# Fitting a nanobody to an alpha-L-fucosidase C-terminal domain

A surface that mixes hydrophobic and charged side chains asks two things of a binder: it must cover the greasy parts closely, and it must leave the charges with either water or a partner. This site, on an alpha-L-fucosidase C-terminal domain-containing protein from Pricia antarctica, posed that problem for a 121-residue nanobody.

Target sequence: MKFHFKQGESVRYTKKKDSPSIYAVSLERPKGTMVLDHIQPTEDSQIFMLGYDQPLSYQFTEKKGLVIDITEEVLNTVGESYAYAFKIKGYERN

Starting nanobody: EVQLVESGGGLVQPGGSLRLSCAASGSIPPFGTYAWYRQAPGKGRELVAGILSGHDIKYADSVKGRFTISRDNAKNTLYLQMNSLRPEDTAVYYCAFFVIDVEKHRLITYWGQGTLVTVSS

Structure prediction before any mutation:
């Protein structure tokens, strides 16, 4: 199963046993937002960028998919890297 | 712990071809992102091609149509087929493997030591 960022590529990577979480990896530095297709959050969903310890803001519509907001504060905290990873905790599809 | 070893670099004339290999060994996680990077003298290390979950493939614009990334999961080996080589492709080529450390909530990056490709008359 795979998920796509509008600004880059993503990889689904799951530790299935412990919780309903998925991970996505981007090979490009995010520019304000990242969009995931084919994933619907639940009421209790939390989204994190690895390297930043607070949940990120997001919106979901069937038209746009899951749109994750990535502020300059988040990017500065994570720093420059060759790849960036996100954790989506709690999801309903795929 | 993952170890990556590149091979297949060398000297080749413009228009020639090379095939790079990256053998992965150690405790290899079942999923992750493989990529090839390159670094020319005096420049930063830049993405050449990436392969995610064996299906999603990304190429730098400068190599599209000339390079092909592939993976042999049975051998834990990543390949880069380089055709129609140009002098500007001269660089040290590095294999990278990006893995989620779920317990530490971090992305781990493994690098090989690099293999030199020289494209020159």
């Amino acid at each position: 199963m795979k998920f796509h960022f509008k600004q880059g590529e993503s990889v689904r990577y799951t530790k299935k046993k412990d919780s309903p979480s998925i991970y996505a990896v981007s090979l490009e530095r995010p520019k304000g937002t990242m969009v995931l297709d084919h994933i619907q959050p639940t009421e209790d969903s939390q989204i994190f960028m690895l390297g930043y310890d607070q949940p990120l803001s997001y919106q979901f519509t069937e038209k746009k998919g899951l749109v994750i907001d990535i502020t300059e504060e988040v990017l500065n905290t994570v720093g420059e890297s060759y790849a960036y990873a996100f954790k989506i905790k709690g999801y309903e599809r795929n | 712990e993952v170890q990556l070893v590149e091979s297949g670099g060398g000297l080749v004339q413009p228009g020639g071809s090379l095939r790079l290999s990256c053998a992965a060994s150690g405790s290899i996680p079942p999923f992750g992102t493989y990529a090839w990077y390159r670094q020319a003298p005096g420049k930063g290390r830049e993405l050449v091609a990436g392969i995610l979950s064996g299906h999603d493939i990304k190429y730098a614009d400068s190599v599209k149509g000339r390079f092909t990334i592939s993976r042999d999961n049975a051998k834990n080996t990543l390949y880069l087929q380089m055709n129609s080589l140009r002098p500007e492709d001269t660089a040290v080529y590095y294999c990278a493997f990006f893995v989620i450390d779920v317990e530490k909530h971090r992305l781990i990056t493994y690098w090989g030591q690099g293999t030199l490709v020289t494209v020159s008359s």

Every structure here was computed, as was every verdict on whether binding rose, fell or held steady; nothing was measured. Numbering runs sequentially along each chain, without an antibody numbering scheme.

In the starting model, framework residues Y37, R45 and W111 gathered around target Y82, while CDR3 lay across target Y23 and A83 to A85. This nanobody was the first lead, and each design was built on the current lead.

## The loops and the hydrophobic patch

The F31R variant, mutated in CDR1, was probably as good a binder as the current lead. F31 had no steady partner. Arginine hydrogen-bonded to target H4 but also brought positive charge near target K2, effects that may have cancelled. The lead stayed unchanged.

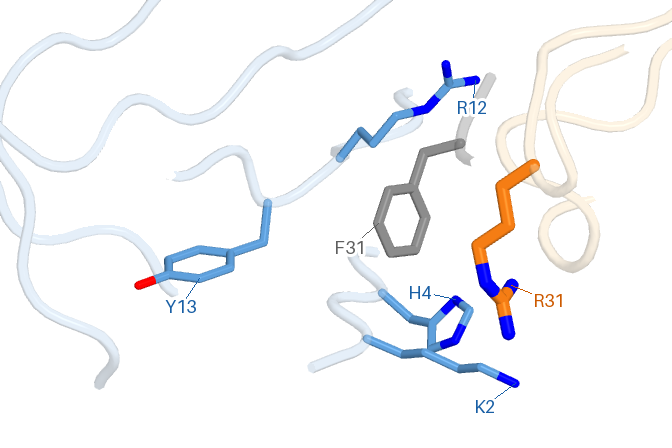
F31R near target K2 and H4, with the old side chain gray, the new one orange and target residues blue. In every panel, a dashed line is a polar contact in that particular model; the text follows the consensus of the predictions, so the two can differ.

Together, L52P in CDR2 and F98W in CDR3 made the predicted interaction much weaker. Both original residues had touched target L27, and the variant could not be placed reliably. Proline restricts the backbone and tryptophan needs room, so either could have disturbed the fit.

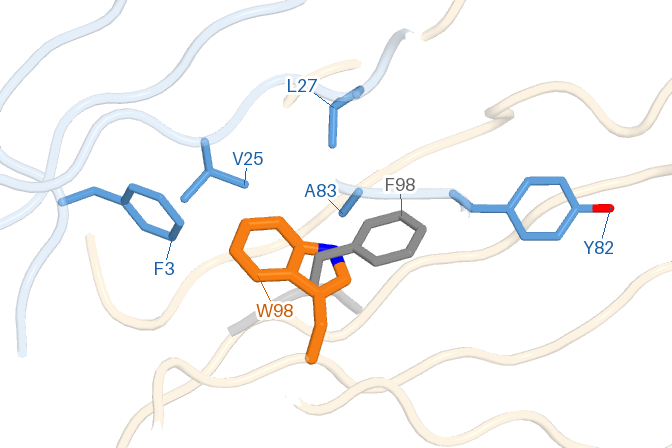
F98W with target L27, Y82 and A83.

Pairing L52I with I100N in CDR3 sharply weakened modelled binding. I52 kept target L27 and traded S10 for V25. I100 had rested against target Y23 and L50, which asparagine only grazed. A polar amide plausibly covers this patch poorly, though the two mutations were not separated.

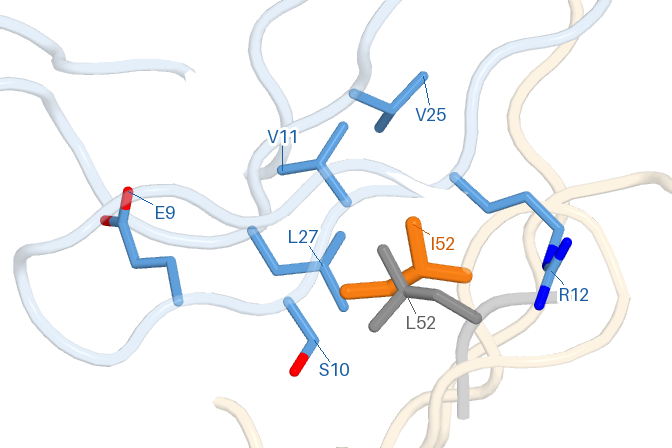
L52I with target S10, V25 and L27.

With I100W alone, the computed complex seemed far more loosely bound. No dependable pose emerged, suggesting that the space beside target Y23 and L50 could not accommodate an indole ring.

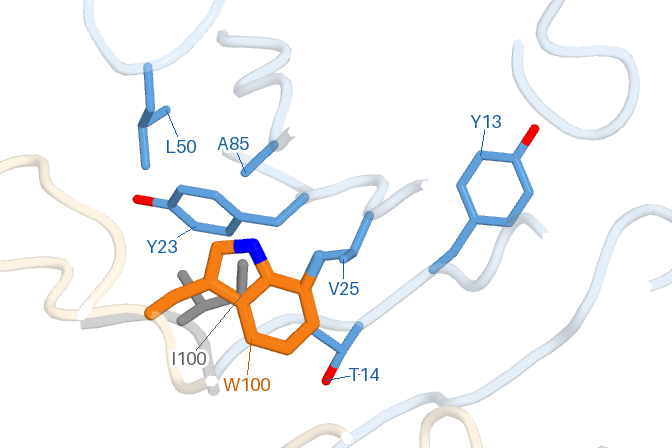
I100W with target Y23, V25 and L50.

## CDR3 around target Y23

The next design combined T33I in CDR1 with H105D and T109S in CDR3. Predicted affinity improved, and it became the current lead. As the pose shifted, I33 added target V25 to the L27 contact that threonine had made. H105 had only brushed the target, whereas aspartate hydrogen-bonded to target Y23 and formed a salt bridge with K87. Position 109 had no steady contact before or after. Better hydrophobic cover and charge pairing could both have contributed.

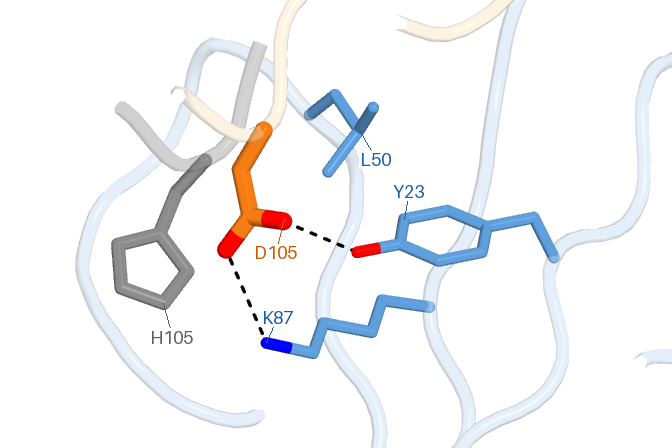
H105D with target Y23 and K87.

For I100V, the model indicated improved binding, and valine was carried forward. Isoleucine had been touching target Y23 and V25; valine touched T14 and Y23. The pose moved again, bringing binder F31 against target R12 and letting the backbone of L52 hydrogen-bond to it. Removing one carbon may have let the whole nanobody settle better.

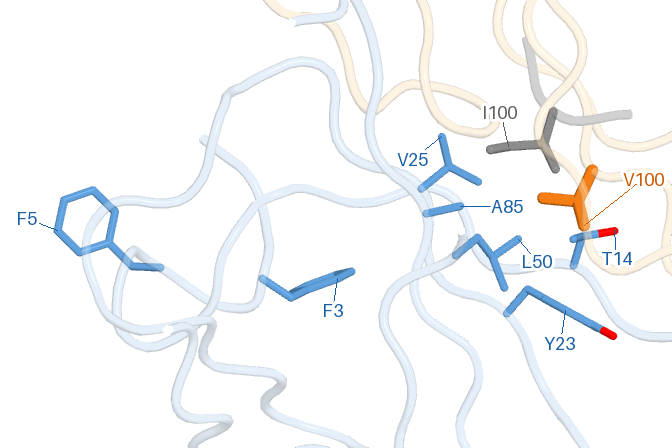
I100V with target T14, Y23 and V25.

The variant with V100L and L107F, both in CDR3, was probably a much weaker binder than the current lead. L100 exchanged target T14 for A85, F107 lost leucine's contact with target Y84, and the L52 backbone bond to target R12 disappeared. The larger side chains may have pried the surfaces apart.

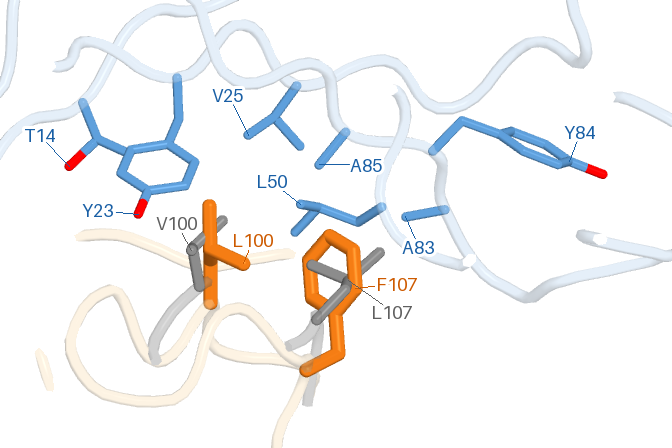
L107F and V100L with target T14, Y23, Y84 and A85.

## CDR1, CDR2 and target R12

Three CDR2 mutations, L52F, S53T and I57E, made the computed interaction weaker. L52 had nestled against target S10, V11 and L27. Phenylalanine lay against H4 and R12 instead, without the backbone hydrogen bond. T53 bonded to target H4 and E57 just reached R12, apparently too little compensation.

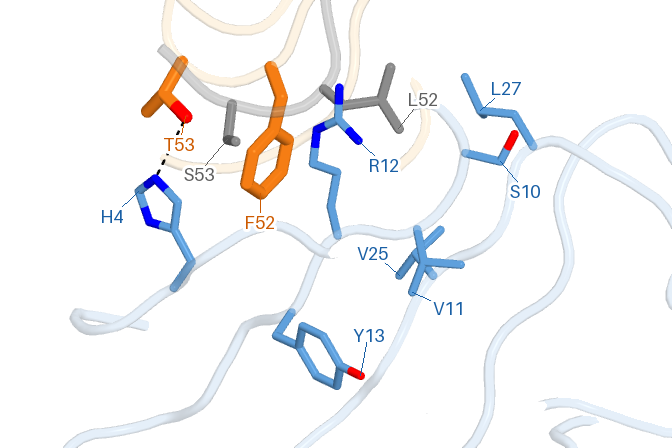
L52F and S53T with target H4, S10, V11 and R12.

Combining G32K in CDR1 with the reversion V100I weakened predicted binding. Glycine had skimmed target R12, while lysine found no steady partner. I100 gave up target T14 for V25 and A85. The result agreed with the earlier preference for valine, although lysine may have added its own cost.

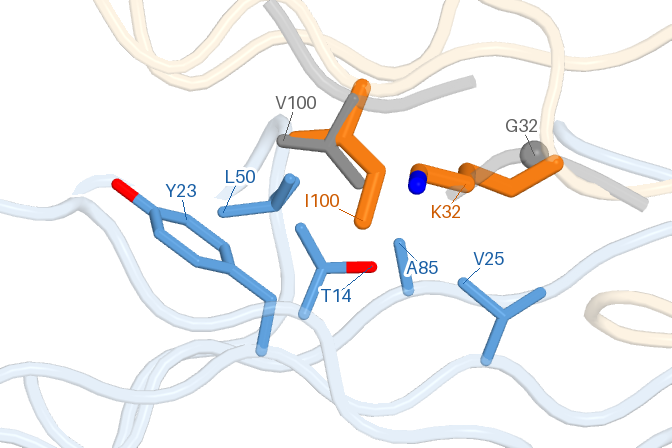
V100I and G32K with target T14, Y23, V25 and A85.

With F31Y, L52F and D105Y, the modelled complex seemed much looser. In a shifted pose, Y31 left target R12 for M1 and K2, and F52 again lacked the backbone bond. Y105 lay against target F48, L50 and Y52, giving up aspartate's links to Y23 and K87. New aromatic contacts apparently could not replace the lost polar ones.

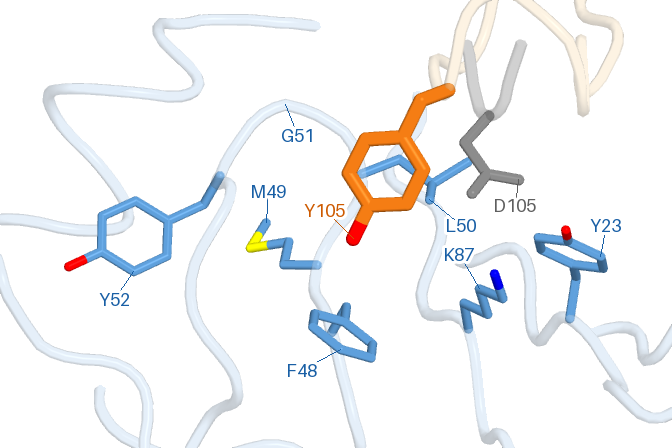
D105Y with target Y23, F48, L50, Y52 and K87.

## Along the target's strands

Under V102P and L107Y in CDR3, expected affinity fell steeply. Proline still touched target K16 and Y23 but lost valine's backbone hydrogen bond to Y23, perhaps because proline has no amide hydrogen. Leucine had spanned target V25, A83, Y84 and A85; tyrosine retained only A83.

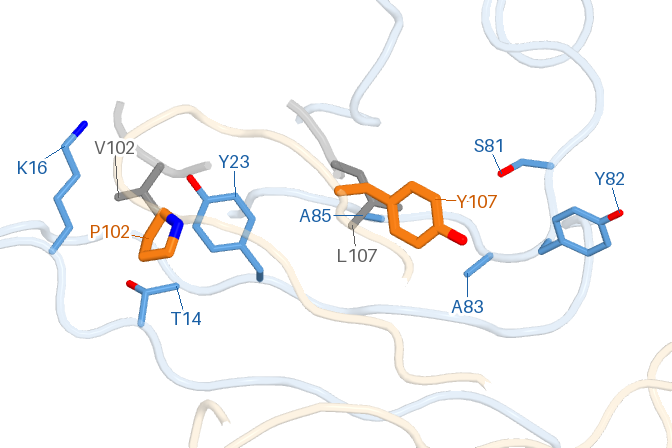
L107Y and V102P with target K16, Y23 and A83.

For I33V, V100T and R106Q, the model indicated essentially unaltered binding, so the lead stayed. V33 kept isoleucine's target partners R12, V25 and L27. T100 held target Y23 but lost T14, and position 106 remained at the fringe of target L50. Threonine is shaped like valine, which may explain why its polarity was tolerated.

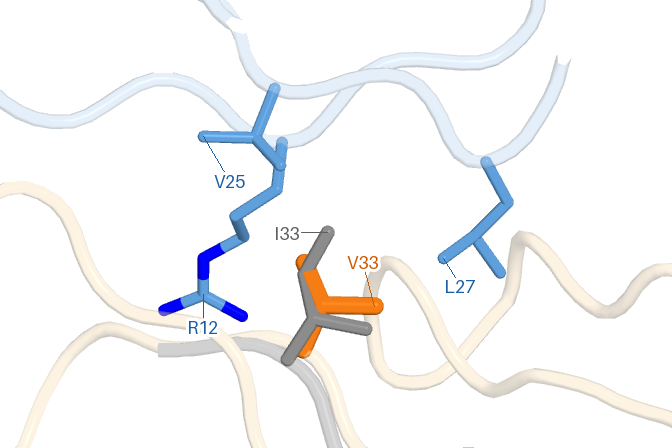
I33V with target R12, V25 and L27.

The design carrying I33F and V102W was probably a far weaker binder than the current lead. F33 swapped target L27 for T14. W102 reached target K15 but lost the backbone bond to Y23, and the bond from L52 to target R12 also vanished. Both rings may have been too bulky for these close approaches.

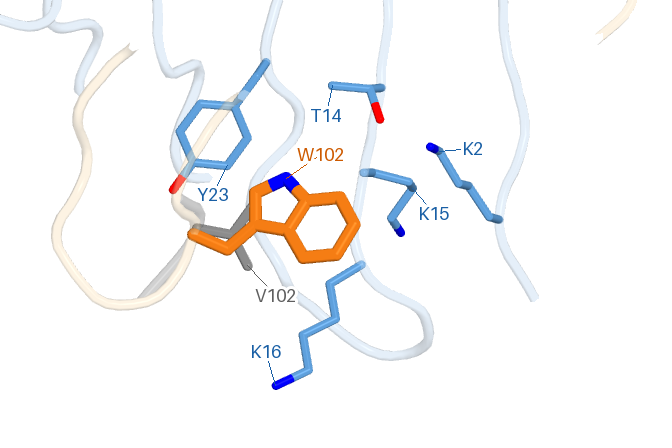
V102W with target K15, K16 and Y23.

F31D and L107I together made the predicted interaction stronger, and both entered the lead. Aspartate traded phenylalanine's contact with target R12 for a hydrogen bond to T14. I107 kept target A83 to A85 but released V25. Elsewhere, the backbone of binder P30 bonded to target R12, and D56 formed a salt bridge with target K6. These polar links may explain the gain, though neither mutation was tested alone.

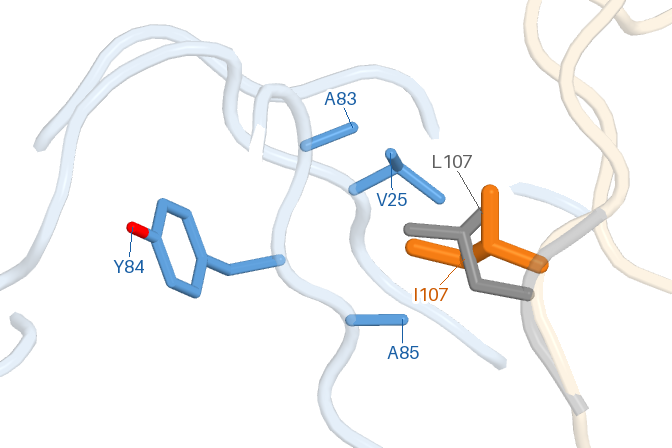
L107I with target V25, A83, Y84 and A85.

## The loops and framework near target Y82

The combination of D31F, D56G and F98Y greatly weakened computed binding. F31 lost the bond to target T14, and G56 in CDR2 lost aspartate's links to target K6 and S10. Y98 kept phenylalanine's partners, but the pose shifted and the P30 and L52 backbone bonds to target R12 broke. Removing the two carboxylates is a plausible cause, though the added hydroxyl cannot be excluded.

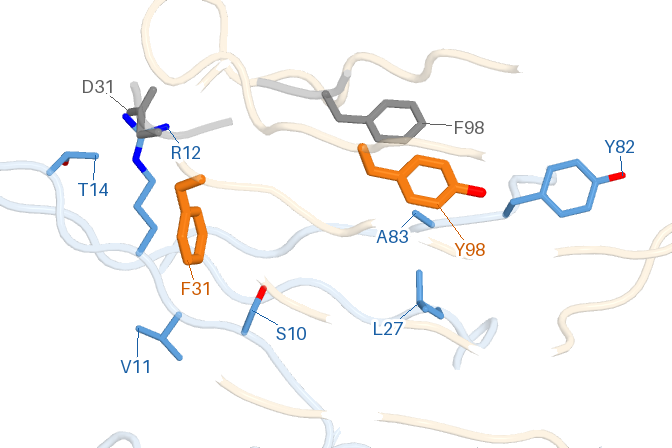
F98Y and D31F with target T14, L27, Y82 and A83.

With A35Y, at the end of CDR1, the predicted complex seemed far more loosely bound. Alanine had hardly reached target L27; tyrosine pressed against it and hydrogen-bonded to the backbone of target Y82. However, binder L47 lost L27, and D56 lost target K6 and S10. The ring seems to have won its contacts by displacing others.

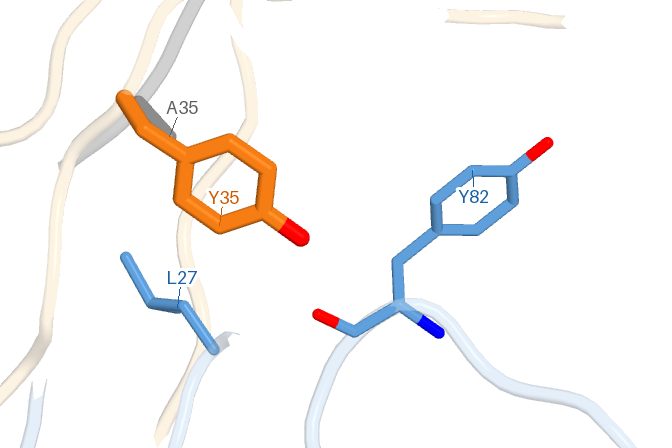
A35Y with target L27 and Y82.

## What this target wants

The best design carried F31D, T33I, I100V, H105D, L107I and T109S. It was predicted to bind far better than the starting nanobody, with a confidently modelled interface.

Final nanobody: EVQLVESGGGLVQPGGSLRLSCAASGSIPPDGIYAWYRQAPGKGRELVAGILSGHDIKYADSVKGRFTISRDNAKNTLYLQMNSLRPEDTAVYYCAFFVVDVEKDRIISYWGQGTLVTVSS

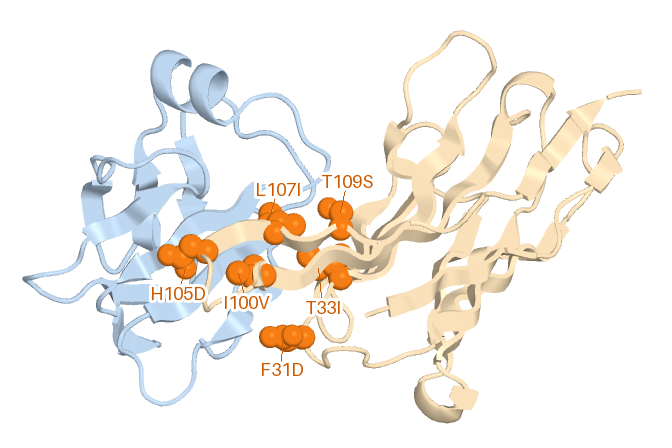
The final complex, with the target pale blue, the binder pale orange and side chains that differ from the start as orange spheres.

The predictions favor compact, branched side chains against the target's hydrophobic face: isoleucine or valine at binder position 33, leucine at 52, valine at 100 and 102, and isoleucine or leucine at 107. Threonine at 100 was tolerated in combination. Binder F98 covers target L27, Y82 and A83, while Y37, R45 and W111 surround Y82, though those three were never varied.

Around this core, the models favor aspartates with specific partners: binder D31 with target T14, D56 with K6 and S10, and D105 with Y23 and K87. Binder K58 pairs with target E28, and backbone hydrogen bonds tie P30 and L52 to target R12, and V102 to target Y23.

The main thing to avoid is extra bulk. Single large rings at binder positions 35 and 100 were predicted to be very costly, and designs with aromatics at 33, 52, 102 or 107 also fared poorly, as did those with proline at 52 or 102, though always alongside other mutations. In these models, a new contact was seldom worth disturbing the existing fit.